# Substitutions in a minibinder against a DUF86 domain-containing protein

The target was a DUF86 domain-containing protein from Candidatus Parvarchaeota.

Target sequence: MNNETIKDRILEKSLDLERFSKELAQVLPKTQEEYKKSNILVKSTVERRLQLISDTEIDILAILYKELNLKVVGEDLSLIAAFSEIFKDNVNEKIRKLRDIRNKLIHEYKSEKFDEEVFKIANENLNENDIISGIKHLIA

Starting binder sequence: MSSNKKPTKESQAAQKAIKEAIEGLKQRKNISASTLRFKRRFFSAYKKKMTDEQIAEVDKLLAEN

Predicted structure:
Amino acid sequence: MNNETIKDRILEKSLDLERFSKELAQVLPKTQEEYKKSNILVKSTVERRLQLISDTEIDILAILYKELNLKVVGEDLSLIAAFSEIFKDNVNEKIRKLRDIRNKLIHEYKSEKFDEEVFKIANENLNENDIISGIKHLIA
Amino acid sequence: MSSNKKPTKESQAAQKAIKEAIEGLKQRKNISASTLRFKRRFFSAYKKKMTDEQIAEVDKLLAEN
């Protein structure tokens, strides 16, 4: 497989990350209280953007993992851990926290406490320049 | 290192990543310059967690490409 094709795929996904985080920043209310009071369309849009951002991050790591190892890994947490030394500690933790909330979006009852957690995590993902910068440095 | 403590989950994950990347390096020939730079940067980031034997093996494998 051509490395230029893999690099192009990762750069395309990095543009997606940038776009999704900008879209999140446009829709997320400025305060937690405003978010909790927001309608279902706002909350659904925020949740969807978090899912898209997280899935895109995982996709990038999966592509890189396969290029390193010629095989795939079946678990997101194992995949994130395989790149723990590539990013600064706070960046790897940021990826993991977003992945955790993304999984909760599928499986848990919605509540005010959950809305508070979603807002907190969303507010930490209004741009992904730290992740994109690390990825671009790795593949340059 | 036989003198090291029991491996933590983070240490086990790092060793798994290193060993798998070494095996991937053994299985490829005619690696492009871009892919070789990617692999060099990966191993550089993990160097603190690699044994001297692992470092020597990676250096040899990278030089062969």

All structures here were computed rather than measured, so every effect on binding is a prediction.

## The aromatic face of helix 2 and position 20

The first step modeled F38L with F42E in the binder, and the pair appeared to impair binding. In helix 2, F38 had rested against the target's L64, E67, L68 and L138, and F42 against L68, F83 and I86. The variant could not be placed reliably on the target. Shrinking one ring to leucine and swapping the other for a carboxylate probably suited this hydrophobic patch poorly, though the two effects could not be separated. The starting design remained the template, the best design so far.

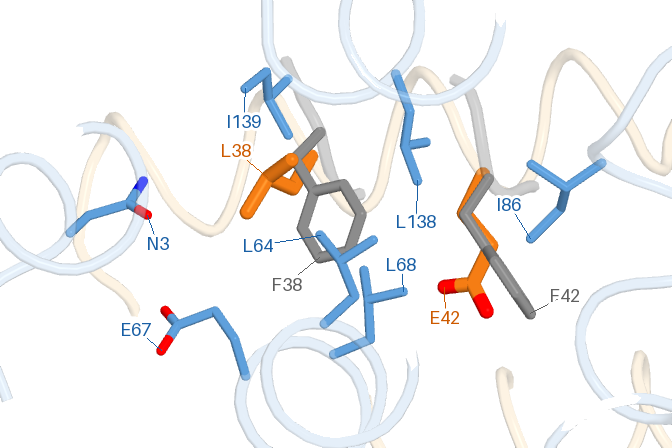
F38L and F42E near the target's L64, L68, I86 and L138, with old side chains gray, new ones orange and target residues blue. Only one of the repeated predictions is pictured each time, with dashes for its possible hydrogen bonds; the discussion ignores those that don't recur across predictions.

In terms of predicted binding, E20D in helix 1 made the binder inferior to the template. E20 had hydrogen-bonded to the target's Y65 and formed a salt bridge with K71. Aspartate keeps the charge but is one methylene shorter, and may have fallen short in this setting. With no trustworthy model of the complex, that remained a guess.

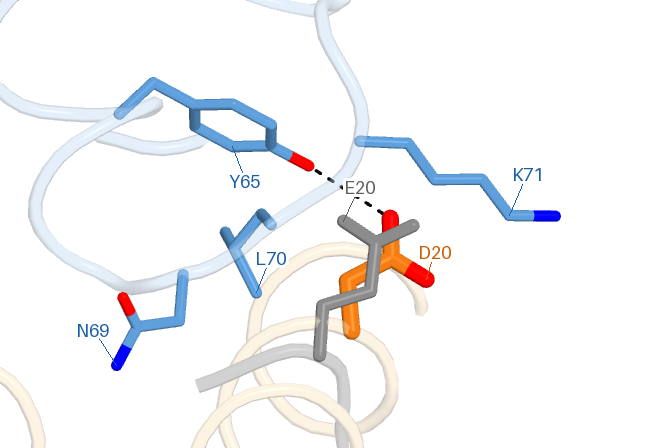
E20D beside the target's Y65, N69 and K71.

Owing to Y46N in helix 2, the modeled complex strengthened greatly. The tyrosine had hydrogen-bonded to the target's backbone at A82 and S84 and lain against E85 and I86, whereas asparagine touched only E85. Binder F42 also lost I86, but E10, A13 and A45 gained the target's A81, S78 and E85, respectively. Removing the bulky ring may have let both helices settle more closely. Y46N entered the template.

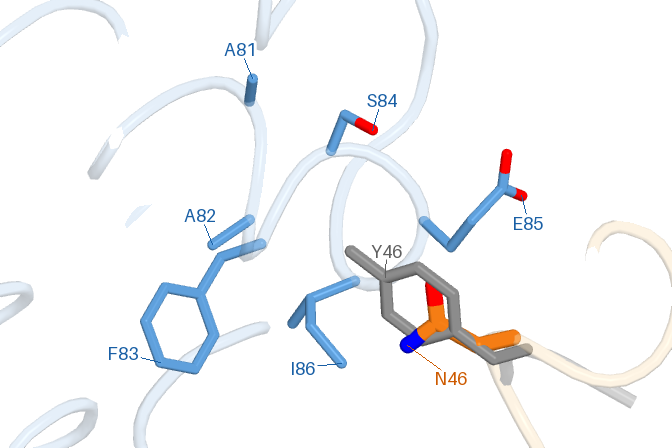
Y46N beside the target's stretch from A81 to I86.

## Alanines and charges along helices 1 and 2

Next came A13G, a large downgrade to predicted binding. The binder's methyl group had sat against the target's S78, while glycine only grazed A81 and A82. Binder E20 also lost its salt bridge to the target's K71, and R28 its contact with L70. Glycine both removes a packing surface and favors a helix less than alanine, and either could have mattered.

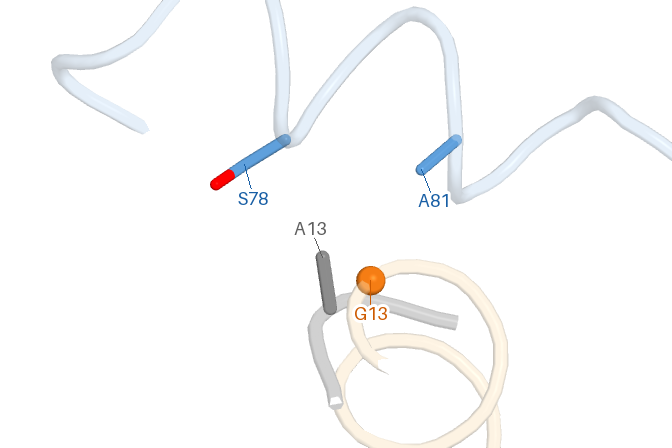
A13G near the target's S78 and A81.

In the A45I mutant, computed binding was sharply diminished. This helix 2 alanine had touched the target's E85, and isoleucine reached I86 and L138 as well. However, binder R41 lost its hydrogen bond to the target's A140 backbone, and E20 its salt bridge to K71. The branched side chain plausibly acted as a wedge, adding local contact at the expense of the wider fit.

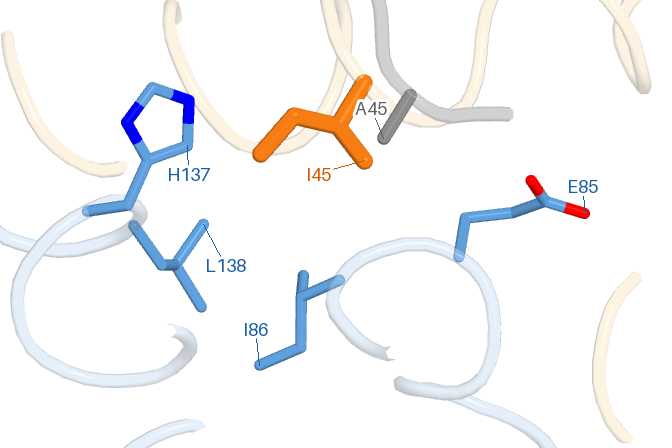
A45I among the target's E85, I86, H137 and L138.

For E20T with K39S, the call was that predicted binding went far down. Binder E20 had engaged the target's Y65, N69 and K71, and K39 in helix 2 had hydrogen-bonded to the L68 backbone. No dependable pose emerged for the variant. Both replacements are short and uncharged, and threonine cannot form a salt bridge, but neither could be blamed individually.

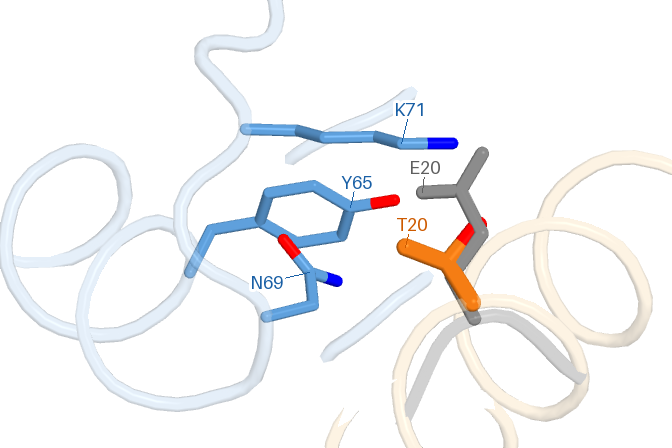
E20T near the target's Y65, N69 and K71, with the variant laid onto the earlier design's pose.

The next model carried K49E in helix 2, which appeared to impair binding severely. The lysine had hydrogen-bonded to the target's S84 and paired with E85. Glutamate still lay against E85, but now set one negative charge beside another, the likeliest cause of the decline. The distant salt bridge from binder E20 to the target's K71 disappeared too. The template still carried only Y46N.

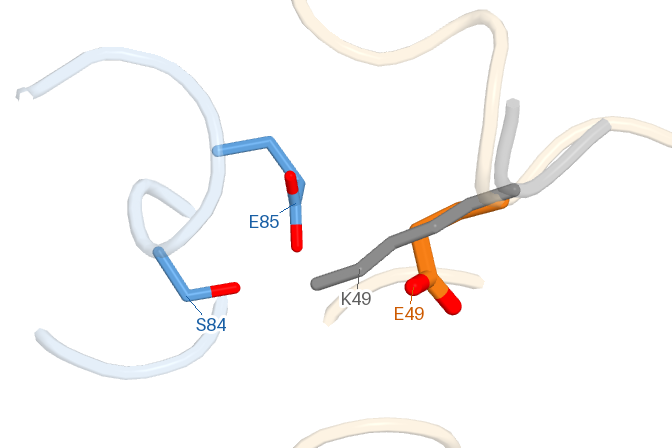
K49E beside the target's S84 and E85.

## Helix 3 and the surface around the target's A82

As for A63K in helix 3, it presumably left the binder on par with the template. Neither alanine nor lysine made steady contact with the target, which fitted a position outside the interface. Binder R28 lost its contact with the target's L70, apparently at little cost. The substitution was not kept.

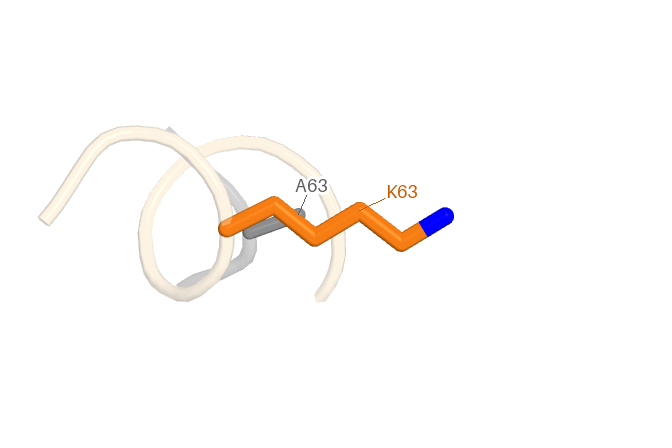
A63K, with no target residue close enough to be drawn.

With A17E in helix 1, the predicted complex weakened considerably. Alanine had nestled against the target's Y65 and A82. Glutamate kept both contacts and added a hydrogen bond to Y65, but binder E10, A13 and E20 came away from the target's A81, S78 and N69. A long, charged side chain in this close space probably displaced the helix, costing more than the new bond returned.

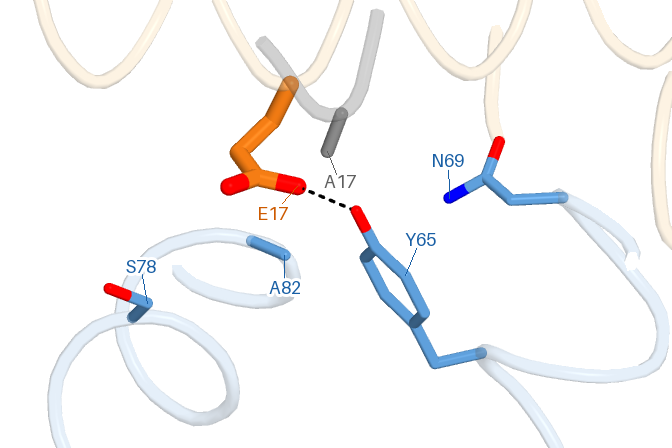
A17E among the target's Y65, N69, S78 and A82.

N46Q amounted to a major downgrade in modeled binding. Glutamine kept asparagine's contact with the target's E85 and reached the A82 backbone with a hydrogen bond. Meanwhile binder E20 lost the target's N69 and K71, R28 lost L70, and R37 came close to the like-charged K7. The longer, flexible amide may have shifted the binder, although its local contacts did not explain so large a drop.

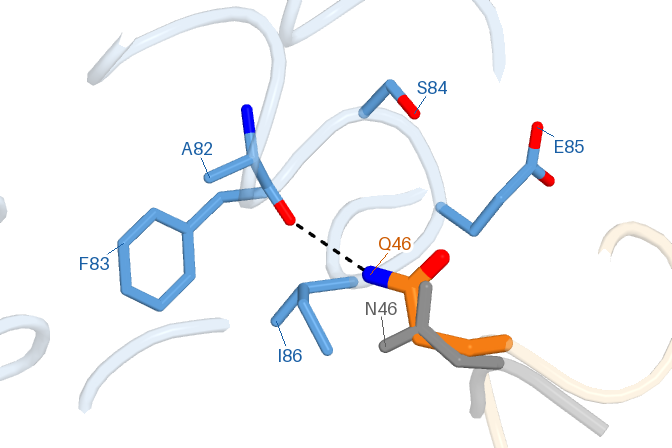
N46Q beside the target's A82, S84, E85 and I86.

The double mutant K39F and N46H showed enhanced binding in the prediction. Binder F39 traded lysine's hydrogen bond to the target's L68 backbone for nonpolar contact with that leucine. H46 kept E85, added I86 and hydrogen-bonded to the A82 backbone. Binder E20 lost its hydrogen bond to the target's Y65 and its salt bridge to K71, retaining only a hydrogen bond to N69. Better packing along helix 2 may have outweighed those losses, but the credit belonged to the pair. Both substitutions joined the template.

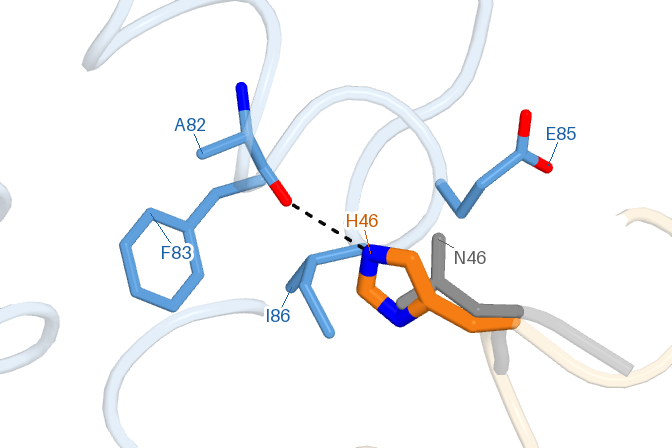
N46H beside the target's A82, F83, E85 and I86.

## Helix 1 and the patch by the target's C-terminus

The call on A13E with E20Q was a steep fall in expected binding. Binder E13 touched the target's A81 as well as S78, while Q20 gave up the hydrogen bond to N69 and lay against L70 instead. Crowding a charge into the alanine's place could have hurt, as could neutralizing position 20 near the target's K71. This step did not distinguish them.

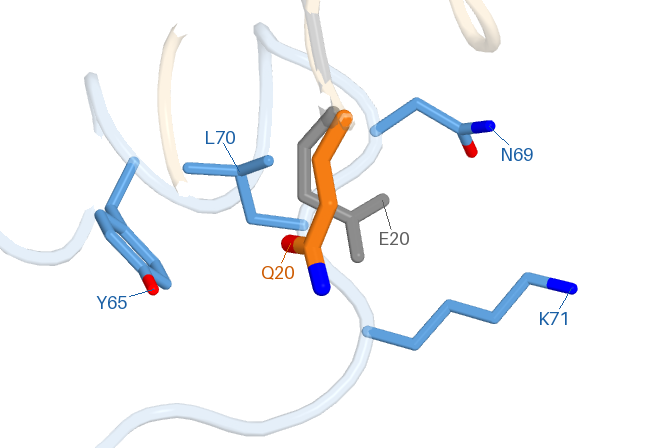
E20Q near the target's Y65, N69, L70 and K71.

R41I and H46N were modeled together and appeared to leave binding essentially unaffected. Binder I41 preserved arginine's packing against the target's H137 and L138 but not its hydrogen bond to the H137 backbone, which binder R37 took up in place of its own to A140. N46 again touched only E85. The neighboring arginine may have compensated, or the two substitutions may have offset each other. The template kept R41 and H46.

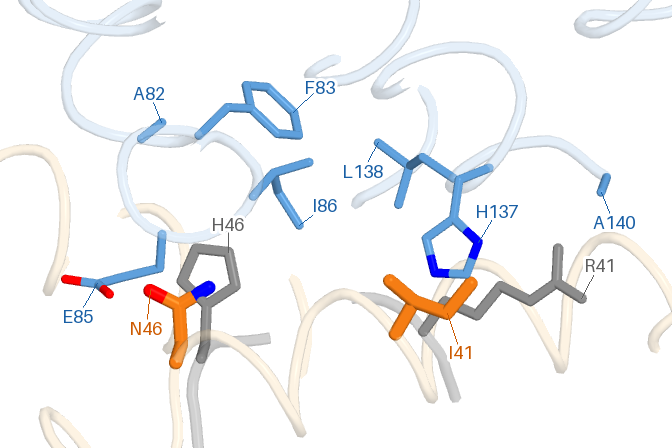
R41I and H46N near the target's A82, E85, I86, H137 and L138.

For binding, A13M presumably made the binder inferior to the template. Methionine lay against the target's A81 instead of S78, and binder E10 lost its own contact with A81. Binder E20 regained its hydrogen bond to the target's Y65 and S34 touched N3, but these gains evidently did not suffice. Taken with the glycine and glutamate variants, this suggested a space sized for a methyl group.

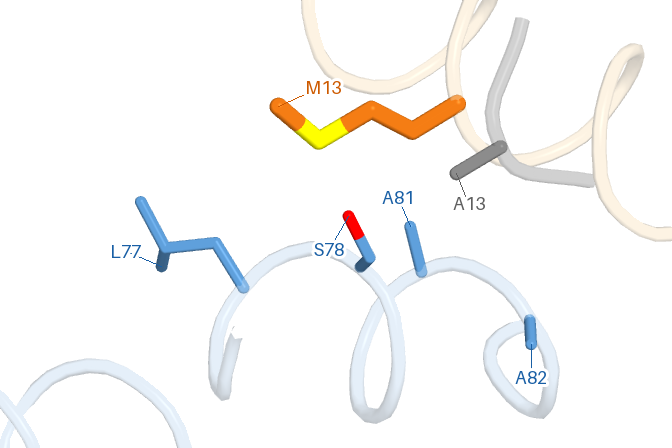
A13M near the target's L77, S78, A81 and A82.

Owing to E20D, now made on the template carrying F39 and H46, the computed complex strengthened. Glutamate had held only the target's N69. Aspartate hydrogen-bonded to Y65, made a backbone hydrogen bond with N69, formed a salt bridge with K71 and packed against all three. Binder A17 gained contact with the target's Y65, E23 paired with K71, and T35 hydrogen-bonded to E67. The same substitution had scored poorly in the starting design, so the changes in helix 2 had probably altered how helix 1 met the target, favoring the shorter acid. D20 was carried forward.

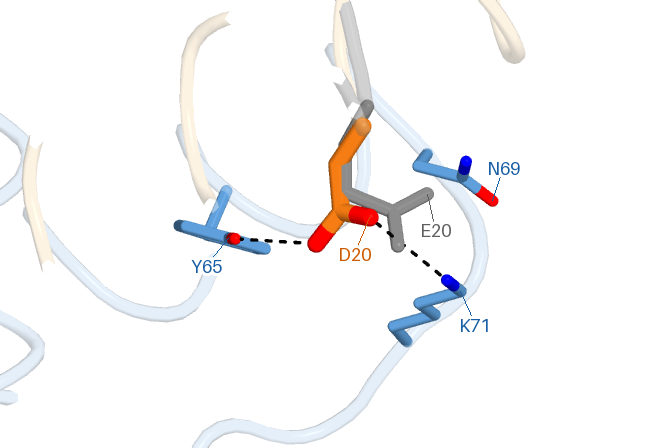
E20D beside the target's Y65, N69 and K71.

A14K with F38Y represented an upgrade to predicted binding. In helix 1, A14 had only brushed the target's A81 and A82, whereas lysine hydrogen-bonded to S84 and formed a salt bridge with E85. Binder Y38 kept phenylalanine's contacts and added a hydrogen bond to the target's L64 backbone. Binder E10 gained a salt bridge to the target's R96, while K49 lost its own to E85 and H46 lost I86. Either new polar contact could have driven the gain, and both substitutions were kept.

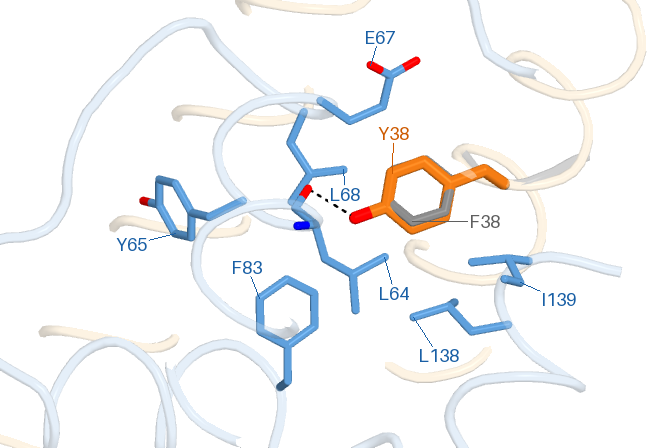
F38Y among the target's L64, E67, L68 and L138.

## What the target wants

That last template was the best design overall. It carried A14K, E20D, F38Y, K39F and Y46H, had a confidently modeled interface, and was predicted to bind far better than the starting design.

Final binder sequence: MSSNKKPTKESQAKQKAIKDAIEGLKQRKNISASTLRYFRRFFSAHKKKMTDEQIAEVDKLLAEN

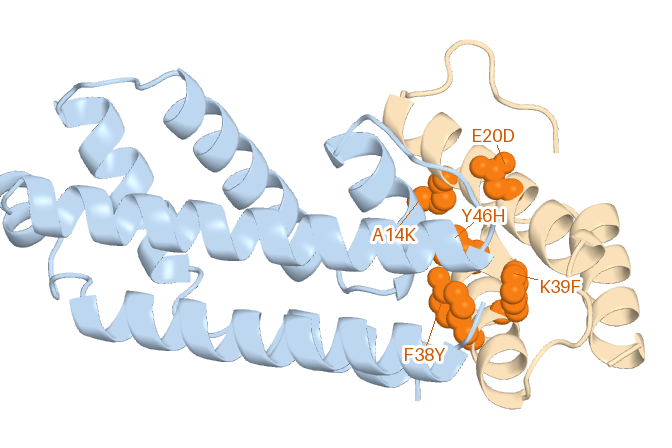
The whole final complex, with the target pale blue, the binder pale orange and side chains that differ from the start as orange spheres.

The predictions favored aromatic side chains at binder positions 38 and 42, covering the target's L64, L68, F83 and L138. Y38 and F39 suited this patch, though each arrived with another substitution. Alanine was preferred at 13, 17 and 45, where larger side chains fared worse even when they added contacts, as did glycine at 13. At 46, asparagine did much better than tyrosine or glutamine, and histidine worked alongside F39, so size alone was no guide.

Around this core, the models favored complementary charges: an acid at binder position 20 facing the target's K71, with its best length depending on the rest of the design, and lysines at 14 and 49 beside the target's E85. Binder R41 appeared more negotiable, and position 63 mattered little. The predictions argued against an acid at 49, against stripping the two core rings together, and against buying one extra contact at the cost of how both helices sat on the target.